Engineer: The target is an SCP2 domain-containing protein from Rhodotorula: MSIAVSEIPSTKLFDLIKEGLEGMSDKEKKDNIKKVNGIFEMNVKSGSNEATYTIDLKKEGKVYKGSAKPKADVTISLQDDVFQQLADGKINGQKAFMSGKLKVRGNIMLATKLDTVLKGAQKKANL

The starting design is an antibody Fv: VH: EVQLQQSGTVLARPGTSVKMSCKASGYTFTDYVMHWVKQRPGQGLEWIGSILPQYGLTNYKQKFKGKAKLTAVTSASTAYMEVNSLTNEDSAVYYCTRGGYNNISEYWGQGTLVTVSA VL: DIQMTQTTSSLSASLGDRVTIGCRASQDIKDDLNWYQQKPDGAVRLLIYYANELHSGVPSRFSGSGSGTHFSLTISNLEQEDIGTYFCHQIFGSPWTFGSGTKLEIK

Computed backbone of the complex, before any changes:
């Protein structure tokens, strides 16, 4: 079931990440949780539109619409096109953070790993 | 306990370079951004640039691009700043400060005084 | 660049006084405003982050208020150790910029 918001095209990436995580074996999921060990709360914006999503790669290996429960390790606000650029590999999380394209509260180093999380889950979902 | 220990006072001639250090302890060096800040005598604070030590990735205020060079040696938990082509305008105290949780400058080094004179 | 203005460059007050230091941003910066104290020996410490959050270990006589473009730092019950220069600092957008500072002296 889609959690994307049509007004913010890049939110389809959350559908892909969710499908990727759901398609993983227990071992693959545990490995990804160990590797990332973080809960990301994502605020994606396009014009006047905004949507909030959570990527839980610490407890359950889930993606859902809405604010993190439990509290996120990092909250990241970014524009729709920046989110797509991260997913496309046109910019990495470290460069996006250092250039100010990611507005971050919380664990900065998790924020710099965002592109790696996106690519890992996308590859799994696109099999 | 978090500590940022900066290198000592530098007396330098115009046209030379200076490389100063900021040794971090009490935390995982590669987990935080390091900022560098300039303060000329009797003046306010000015951000120079920042480094992510794990990646060596930097961001500079435009006026300091090509003037300052930020590096880090992760095995030594030490950040460095080199300021080239020194002039009197480079005479200042230079601080390193760790970007905290939320990119906030939570901990500051004691400062390095650089004096440029003929 | 976002300009941060502290119109009062210095002020003098008595022990036990309540003082307020202002800071104005050239554009809306939400609550992305920090306050720093620089002691006479040059040591700098964080007092307030995100406009009104008291940093750990900072006495509760320090408080911050404001949002958007107008911010203030209040020191109640002024003590001798509060001598120094106070800077506001915006972290809303790069380059991150400081106010010019307000020097506080005890008469």
């Amino acid at each position: 079931m889609s959690i994307a918001v049509s007004e913010i095209p890049s939110t389809k990436l959350f559908d892909l990440i969710k499908e990727g995580l759901e398609g993983m074996s227990d071992k693959e999921k545990k490995d990804n949780i160990k590797k990332v060990n973080g809960i990301f709360e994502m605020n994606v914006k396009s014009g006047s539109n905004e949507a909030t999503y959570t990527i839980d790669l610490k407890k359950e290996g889930k993606v859902y619409k809405g604010s993190a429960k439990p509290k996120a390790d990092v909250t990241i606000s970014l524009q729709d096109d920046v989110f797509q650029q991260l997913a496309d590999g046109k910019i990495n999380g470290q460069k996006a953070f250092m250039s100010g394209k990611l507005k971050v509260r919380g664990n900065i180093m998790l924020a710099t790993k965002l592109d790696t999380v996106l690519k890992g889950a996308q590859k799994k979902a696109n099999l | 306990e978090v500590q940022l220990q900066q290198s000592g006072t530098v007396l330098a001639r115009p046209g030379t370079s200076v490389k100063m250090s900021c040794k971090a302890s009490g935390y995982t060096f590669t987990d935080y951004v390091m900022h560098w800040v300039k303060q000329r005598p009797g003046q306010g604070l000015e951000w120079i640039g920042s480094i992510l030590p794990q990646y060596g990735l930097t961001n500079y205020k435009q006026k300091f691009k090509g003037k300052a060079k930020l590096t880090a040696v992760t095995s030594a938990s030490t950040a460095y700043m080199e300021v080239n082509s020194l002039t009197n305008e480079d005479s200042a105290v230079y601080y390193c400060t760790r970007g905290g949780y939320n990119n906030i400058s939570e901990y500051w080094g004691q400062g390095t005084l650089v004096t440029v004179s003929a | 660049d976002i300009q941060m203005t502290q119109t009062t460059s210095s002020l003098s007050a008595s022990l036990g006084d309540r003082v307020t230091i202002g800071c104005r941003a050239s554009q809306d910066i939400k609550d992305d405003l920090n306050w720093y104290q620089q002691k006479p020996d040059g040591a700098v410490r964080l007092l307030i982050y995100y406009a009104n959050e008291l940093h750990s270990g900072v006495p509760s006589r320090f408080s911050g208020s404001g949002s958007g473009t107008h911010f203030s730092l209040t020191i109640s019950n002024l003590e001798q150790e509060d001598i120094g220069t106070y800077f506001c600092h915006q972290i809303f957008g790069s380059p991150w910029t400081f106010g010019s500072g307000t020097k506080l002296e005890i008469k």

How does it sit?

Analyst: Every structure and binding outcome here comes from modeling, not measurement. With each chain numbered sequentially, heavy L52, Q54, Y55, L57 and N59 in CDR-H2 cover a helical patch comprising target Q94, K95, F97, M98 and M109. CDR-H3 runs along target R105, G106 and N107. Light D31 and D32 form salt bridges to a basic target strand, where light Y50 also rests against target R105.

Engineer: What does light S94→F do?

Analyst: This CDR-L3 serine has no consistent contact with the target. Predicted affinity increases, making the mutant the best design so far. The phenylalanine lies against target loop residue G100, and heavy V33 gains target F97, while heavy Y55 loses target M109. The ring probably fills space that serine cannot reach.

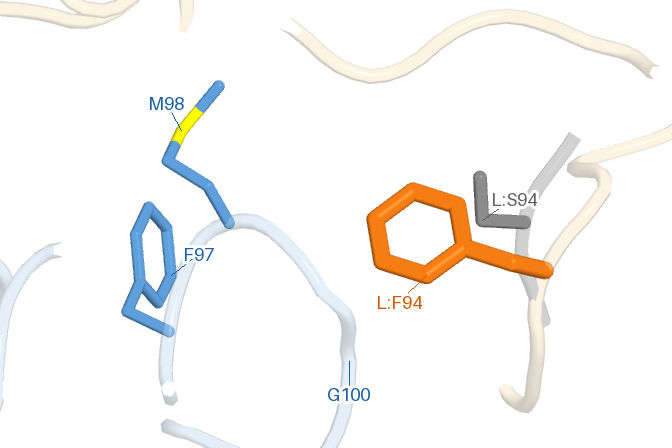
Light S94→F, with the old side chain gray, the new one orange, and target F97, M98 and G100 blue. Throughout, dashed lines are the polar contacts of just the one model drawn; the discussion ignores those that don't recur across predictions.

Engineer: Building on that, what about light D32→L in CDR-L1?

Analyst: The aspartate pairs with target K103 and R105. Computed binding goes down. Leucine finds no lasting partner, and heavy N102 loses a hydrogen bond to target G106. A hydrocarbon side chain presumably cannot replace the attraction to those positive charges, so aspartate stays.

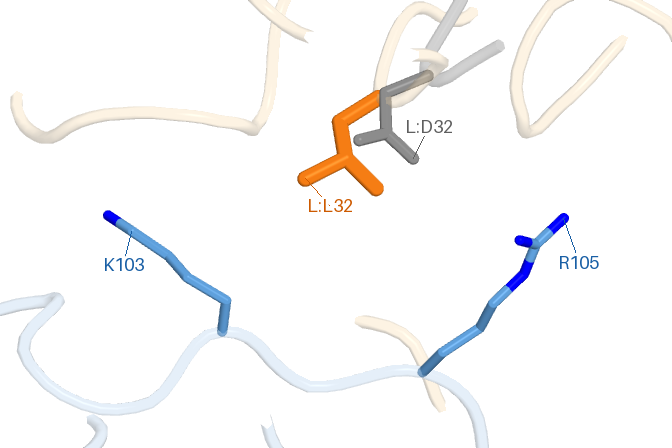
Light D32→L beside target K103 and R105.

Engineer: And heavy N103→R in CDR-H3?

Analyst: The asparagine rests on target I108. This mutant comes out far behind in the prediction. Arginine reaches target F97 but sits close to target K103, and heavy N102 again loses a hydrogen bond to target G106. Repulsion between positive charges is a likely cause.

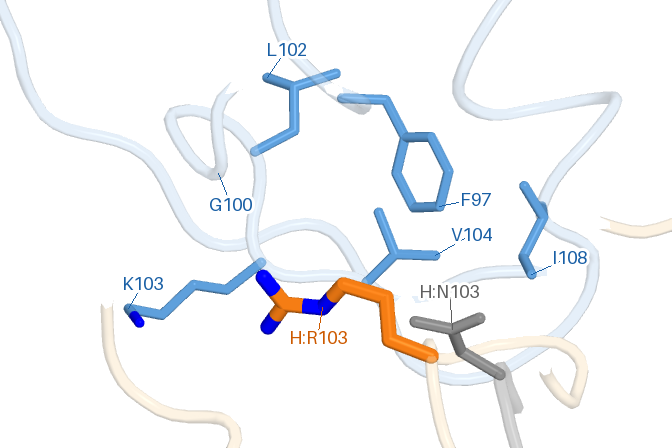
Heavy N103→R among target F97, K103 and I108.

Engineer: Heavy Y55 leans on target Q94. How does heavy Y55→W fare?

Analyst: Predicted affinity is about unchanged, so tyrosine stays. Tryptophan keeps that contact, although heavy V33 loses target F97. Either aromatic ring seems to serve against the glutamine.

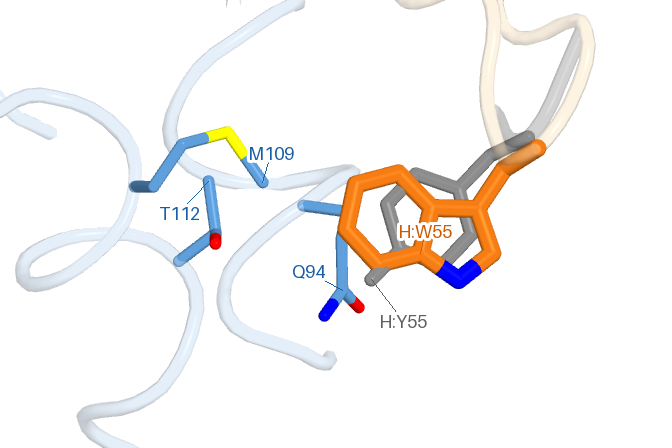
Heavy Y55→W with target Q94, M109 and T112.

Engineer: Nearby, heavy L57 touches target Q94 and M98. What happens with heavy L57→V?

Analyst: It is predicted to stabilize the complex and is carried forward. Valine holds both contacts and adds target K95. Its shorter, branched side chain may sit more snugly against the helix.

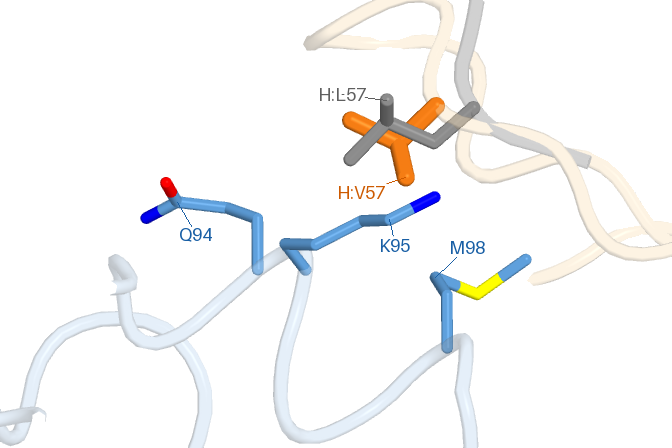
Heavy L57→V against target Q94, K95 and M98.

Engineer: What about heavy G100→D in CDR-H3?

Analyst: The glycine only grazes target I108. The mutant underperforms in silico. Aspartate makes no better contact, and the hydrogen bond joining the backbones of heavy N102 and target G106 disappears. Glycine may permit a loop shape that supports this bond.

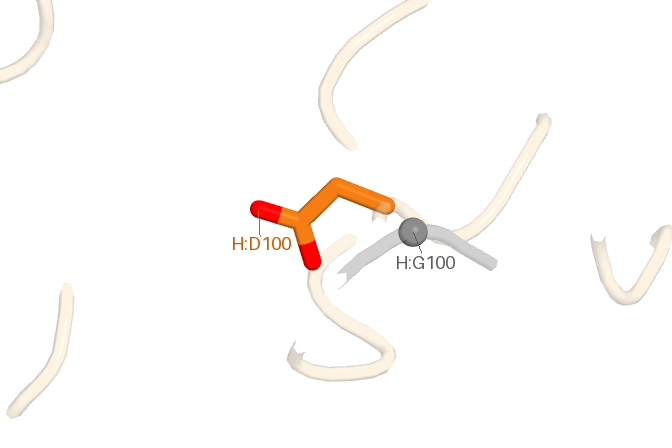
Heavy G100→D, with no target residue near enough to draw.

Engineer: How about heavy Y101→Q + heavy N102→L?

Analyst: The tyrosine covers target G106 and N107, while the asparagine hydrogen-bonds to the backbone of target G106. Computed binding goes down sharply. Glutamine touches target N107 and bonds to it backbone to backbone, but leucine merely brushes target G106, and heavy V33, heavy V57 and light F94 each lose a contact. Losing the hold on target G106 may unsettle the interface, though neither mutation can be blamed alone.

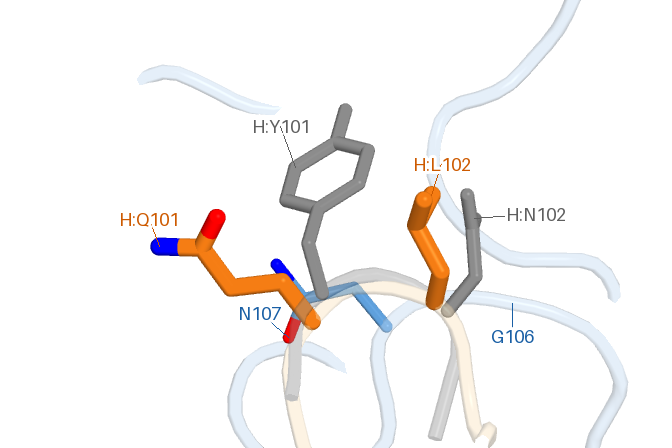
Heavy Y101→Q + heavy N102→L near target G106 and N107, with the old binder overlaid on the new pose.

Engineer: And heavy N102→S alone, replacing that same partner of target G106?

Analyst: It comes out ahead in the prediction and becomes the best design so far. Serine preserves the hydrogen bonding and adds contact with target R105, while heavy N103 shifts from target I108 to F97. A smaller polar residue probably lets the loop settle against the end of the strand.

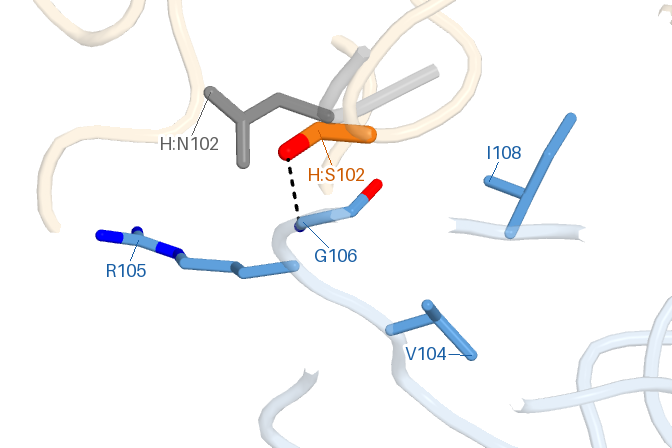
Heavy N102→S with target V104, R105, G106 and I108.

Engineer: What comes of heavy D31→N + heavy P53→V?

Analyst: The CDR-H1 aspartate skims target M109, and the CDR-H2 proline has no regular target partner. The pair outperforms in silico, and both are kept. Asparagine lightly touches target I108 and M109, while valine stays out of contact. These contacts do not explain the gain or show which mutation supplies it.

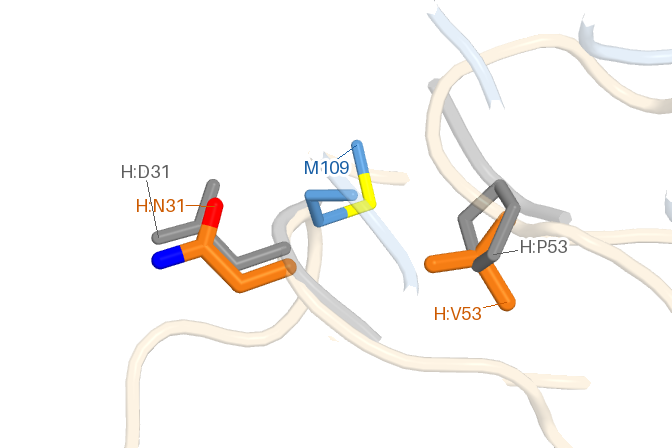
Heavy D31→N + heavy P53→V with target M109.

Engineer: What about heavy Y101→E + light D32→E?

Analyst: The tyrosine now rests on target G106, and the aspartate bridges target K103 and R105. Predicted affinity decreases greatly. Heavy E101 meets target R105 and hydrogen-bonds to target G106, but heavy S102 loses its hold on both. Light E32 bridges only to target K103. New contacts with target I108 and M109 apparently cannot compensate, though this mutant does not separate the two mutations.

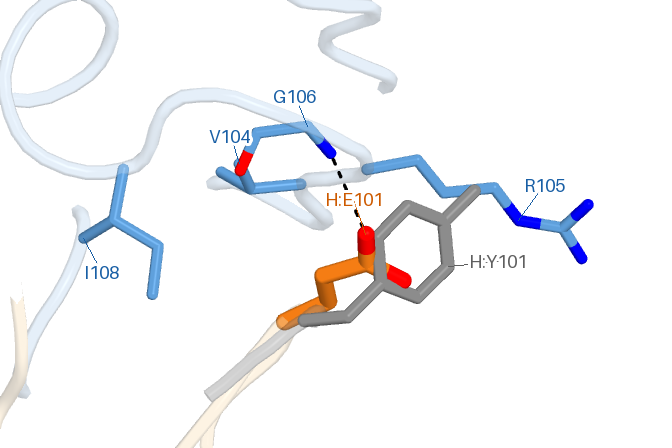
Heavy Y101→E near target V104, R105, G106 and I108, with the old binder overlaid on the new pose.

Engineer: Light K30 in CDR-L1 sits near target K45, another positive charge. What does light K30→S do?

Analyst: Computed binding holds about level, so lysine remains. Serine removes the charge pairing and makes no persistent contact. That repulsion presumably costs little.

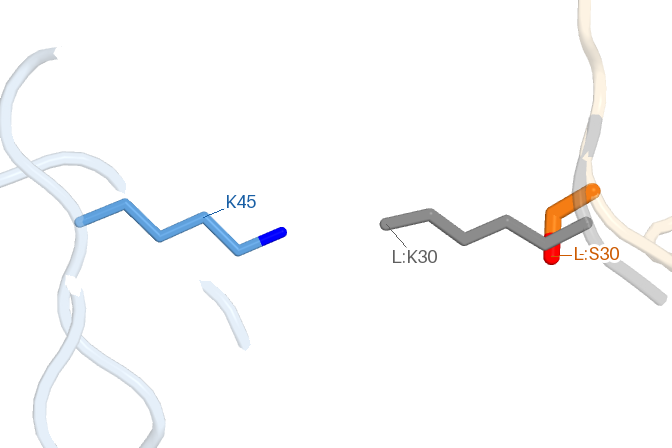
Light K30→S near target K45.

Engineer: And heavy Y101→E by itself, replacing the ring on target G106?

Analyst: It is predicted to destabilize the complex severely. Glutamate contacts target V104 and R105 and bonds to the backbone of target G106. Contacts with target I108 and M109 appear elsewhere, but heavy S102 loses target R105, heavy V33 loses target M98, and heavy V57 loses target Q94. This mutation alone suffices for a large loss, perhaps because trading the ring for a charge shifts the pose.

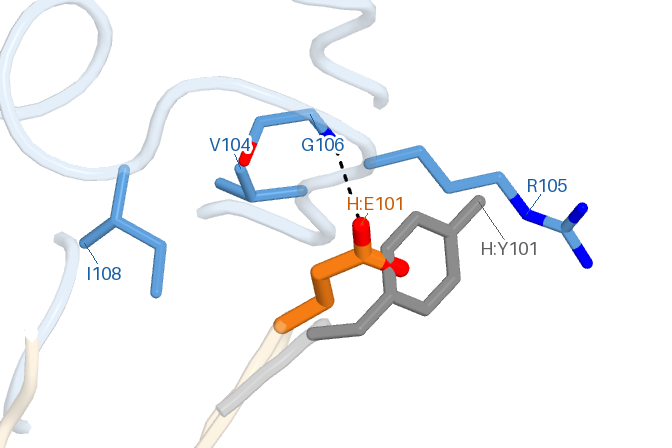
Heavy Y101→E alone beside target V104, R105, G106 and I108, with the old binder superimposed on the new pose.

Engineer: How does heavy G100→F fare, where glycine just brushes target I108?

Analyst: It underperforms badly in silico. The ring finds no stable contact, while heavy S102 loses target R105 and a hydrogen bond to target G106. Since aspartate also disturbs this region, the loop probably needs glycine's small size or backbone freedom.

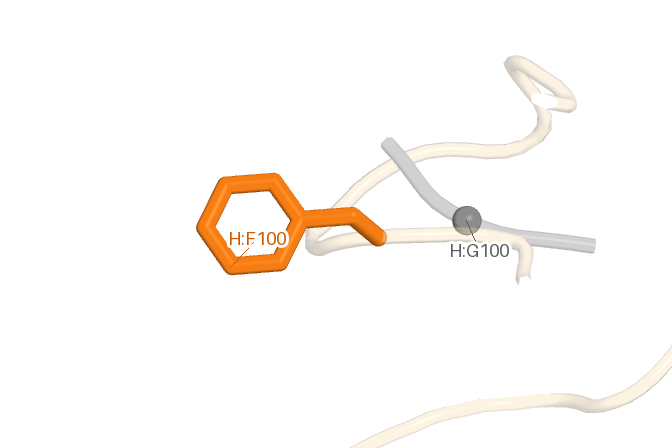
Heavy G100→F, with no target residue within drawing range.

Engineer: Its neighbor also only grazes target I108. What about heavy G99→D?

Analyst: Predicted affinity decreases steeply. Aspartate makes fuller contact with target I108, but heavy N103 loses target F97. Placing a charge against a hydrophobic side chain may be costly, as may restricting the backbone.

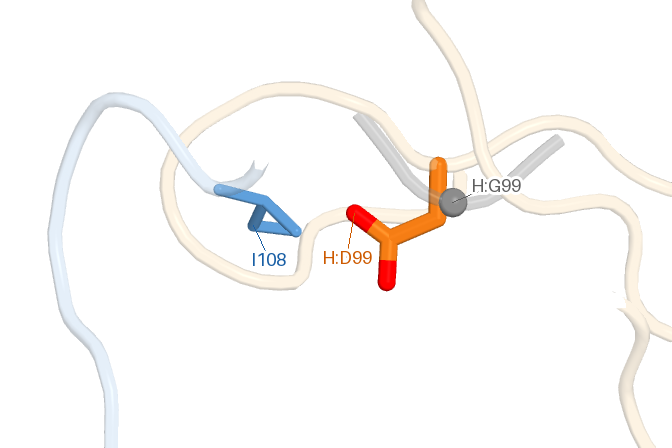
Heavy G99→D beside target I108.

Engineer: What happens with heavy S105→A + light D32→E?

Analyst: The CDR-H3 serine has no settled target contact, while the aspartate pairs with target K103 and R105. The prediction is roughly a tie, and neither mutation is kept. Alanine also stays out of contact, and glutamate pairs only with target K103. Given the loss with leucine, retaining the acid seems to matter more than its length, at least alongside this alanine.

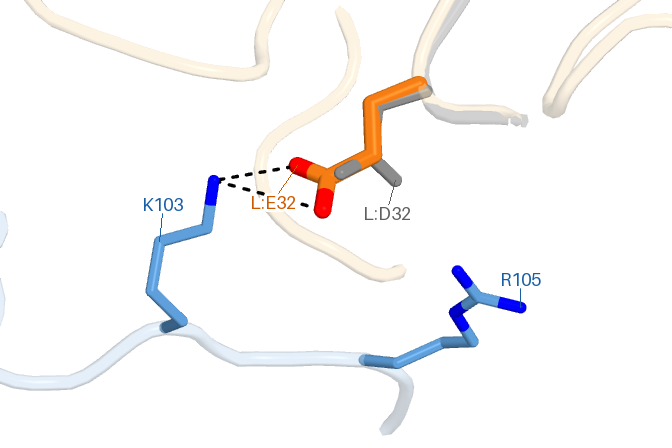
Light D32→E with target K103 and R105.

Engineer: And heavy S102→D?

Analyst: The serine touches target R105 and hydrogen-bonds to target G106. Computed binding goes down a long way. Aspartate still touches the arginine and bonds to the glycine, but the backbone-to-backbone bond is gone. Despite the positive charge nearby, this spot seems to suit a small, neutral polar residue.

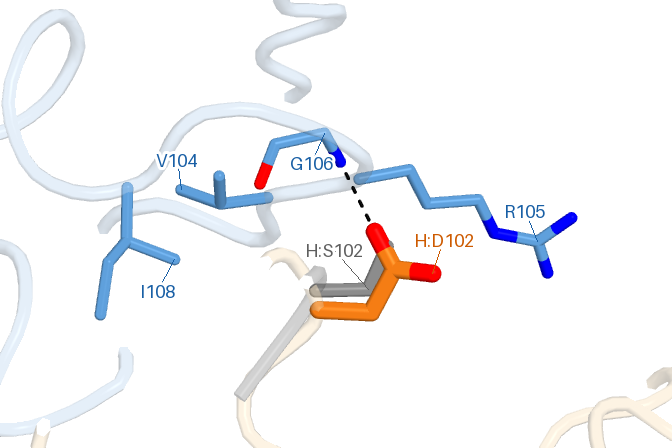
Heavy S102→D among target V104, R105, G106 and I108.

Engineer: What about heavy Y55→L, at the contact with target Q94?

Analyst: The mutant falls far behind in the prediction. Leucine still touches target Q94, but heavy V57 loses target Q94 and K95. Since tryptophan is tolerated, a broad aromatic face may help seat CDR-H2 on the helix.

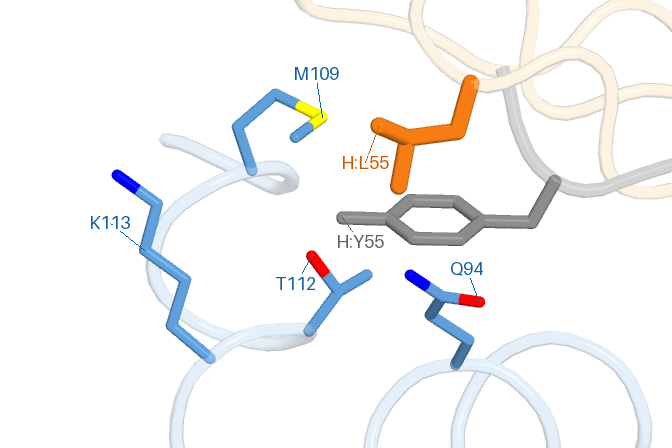
Heavy Y55→L with target Q94, M109, T112 and K113.

Engineer: Which design is best overall?

Analyst: It carries light S94→F + heavy L57→V + heavy N102→S + heavy D31→N + heavy P53→V. It far outperforms the start in silico, with a confidently modeled interface. Its sequence is: VH: EVQLQQSGTVLARPGTSVKMSCKASGYTFTNYVMHWVKQRPGQGLEWIGSILVQYGVTNYKQKFKGKAKLTAVTSASTAYMEVNSLTNEDSAVYYCTRGGYSNISEYWGQGTLVTVSA VL: DIQMTQTTSSLSASLGDRVTIGCRASQDIKDDLNWYQQKPDGAVRLLIYYANELHSGVPSRFSGSGSGTHFSLTISNLEQEDIGTYFCHQIFGFPWTFGSGTKLEIK

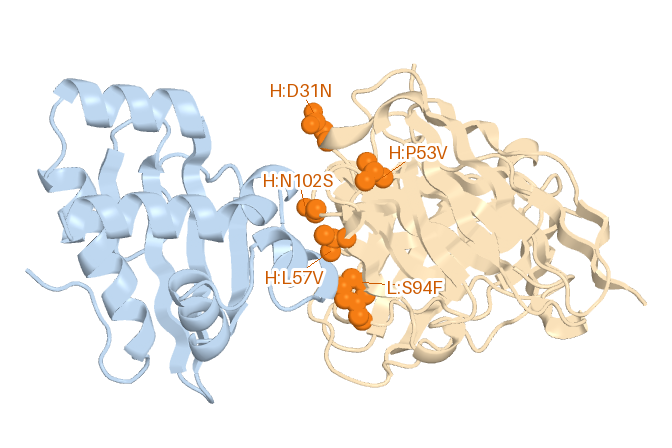
The whole final complex, with the target pale blue, the binder pale orange, and side chains that differ from the start as orange spheres.

Engineer: So what does this target want from a binder?

Analyst: On the helical patch around target Q94, F97 and M98, the predictions favor a largely hydrophobic surface: heavy V33 and L52, an aromatic ring at heavy 55 and a compact valine at heavy 57, with heavy N59 bonding to the target backbone. Phenylalanine at light 94 extends coverage to target S99 and G100. Opposite target K103 and R105, the modeled interface uses acids at light 31 and 32, supported by light Y50. At target G106, the predictions favor tyrosine at heavy 101 and a small, neutral serine at heavy 102 that preserves the backbone pairing.

They disfavor replacing the glycines at heavy 99 and 100, putting arginine at heavy 103, or using leucine at heavy 55 or light 32. Although the target's strand is basic, every acid tried from heavy 99 through 102 lowers predicted affinity, so negative charge appears better placed in CDR-L1 than in this stretch of CDR-H3.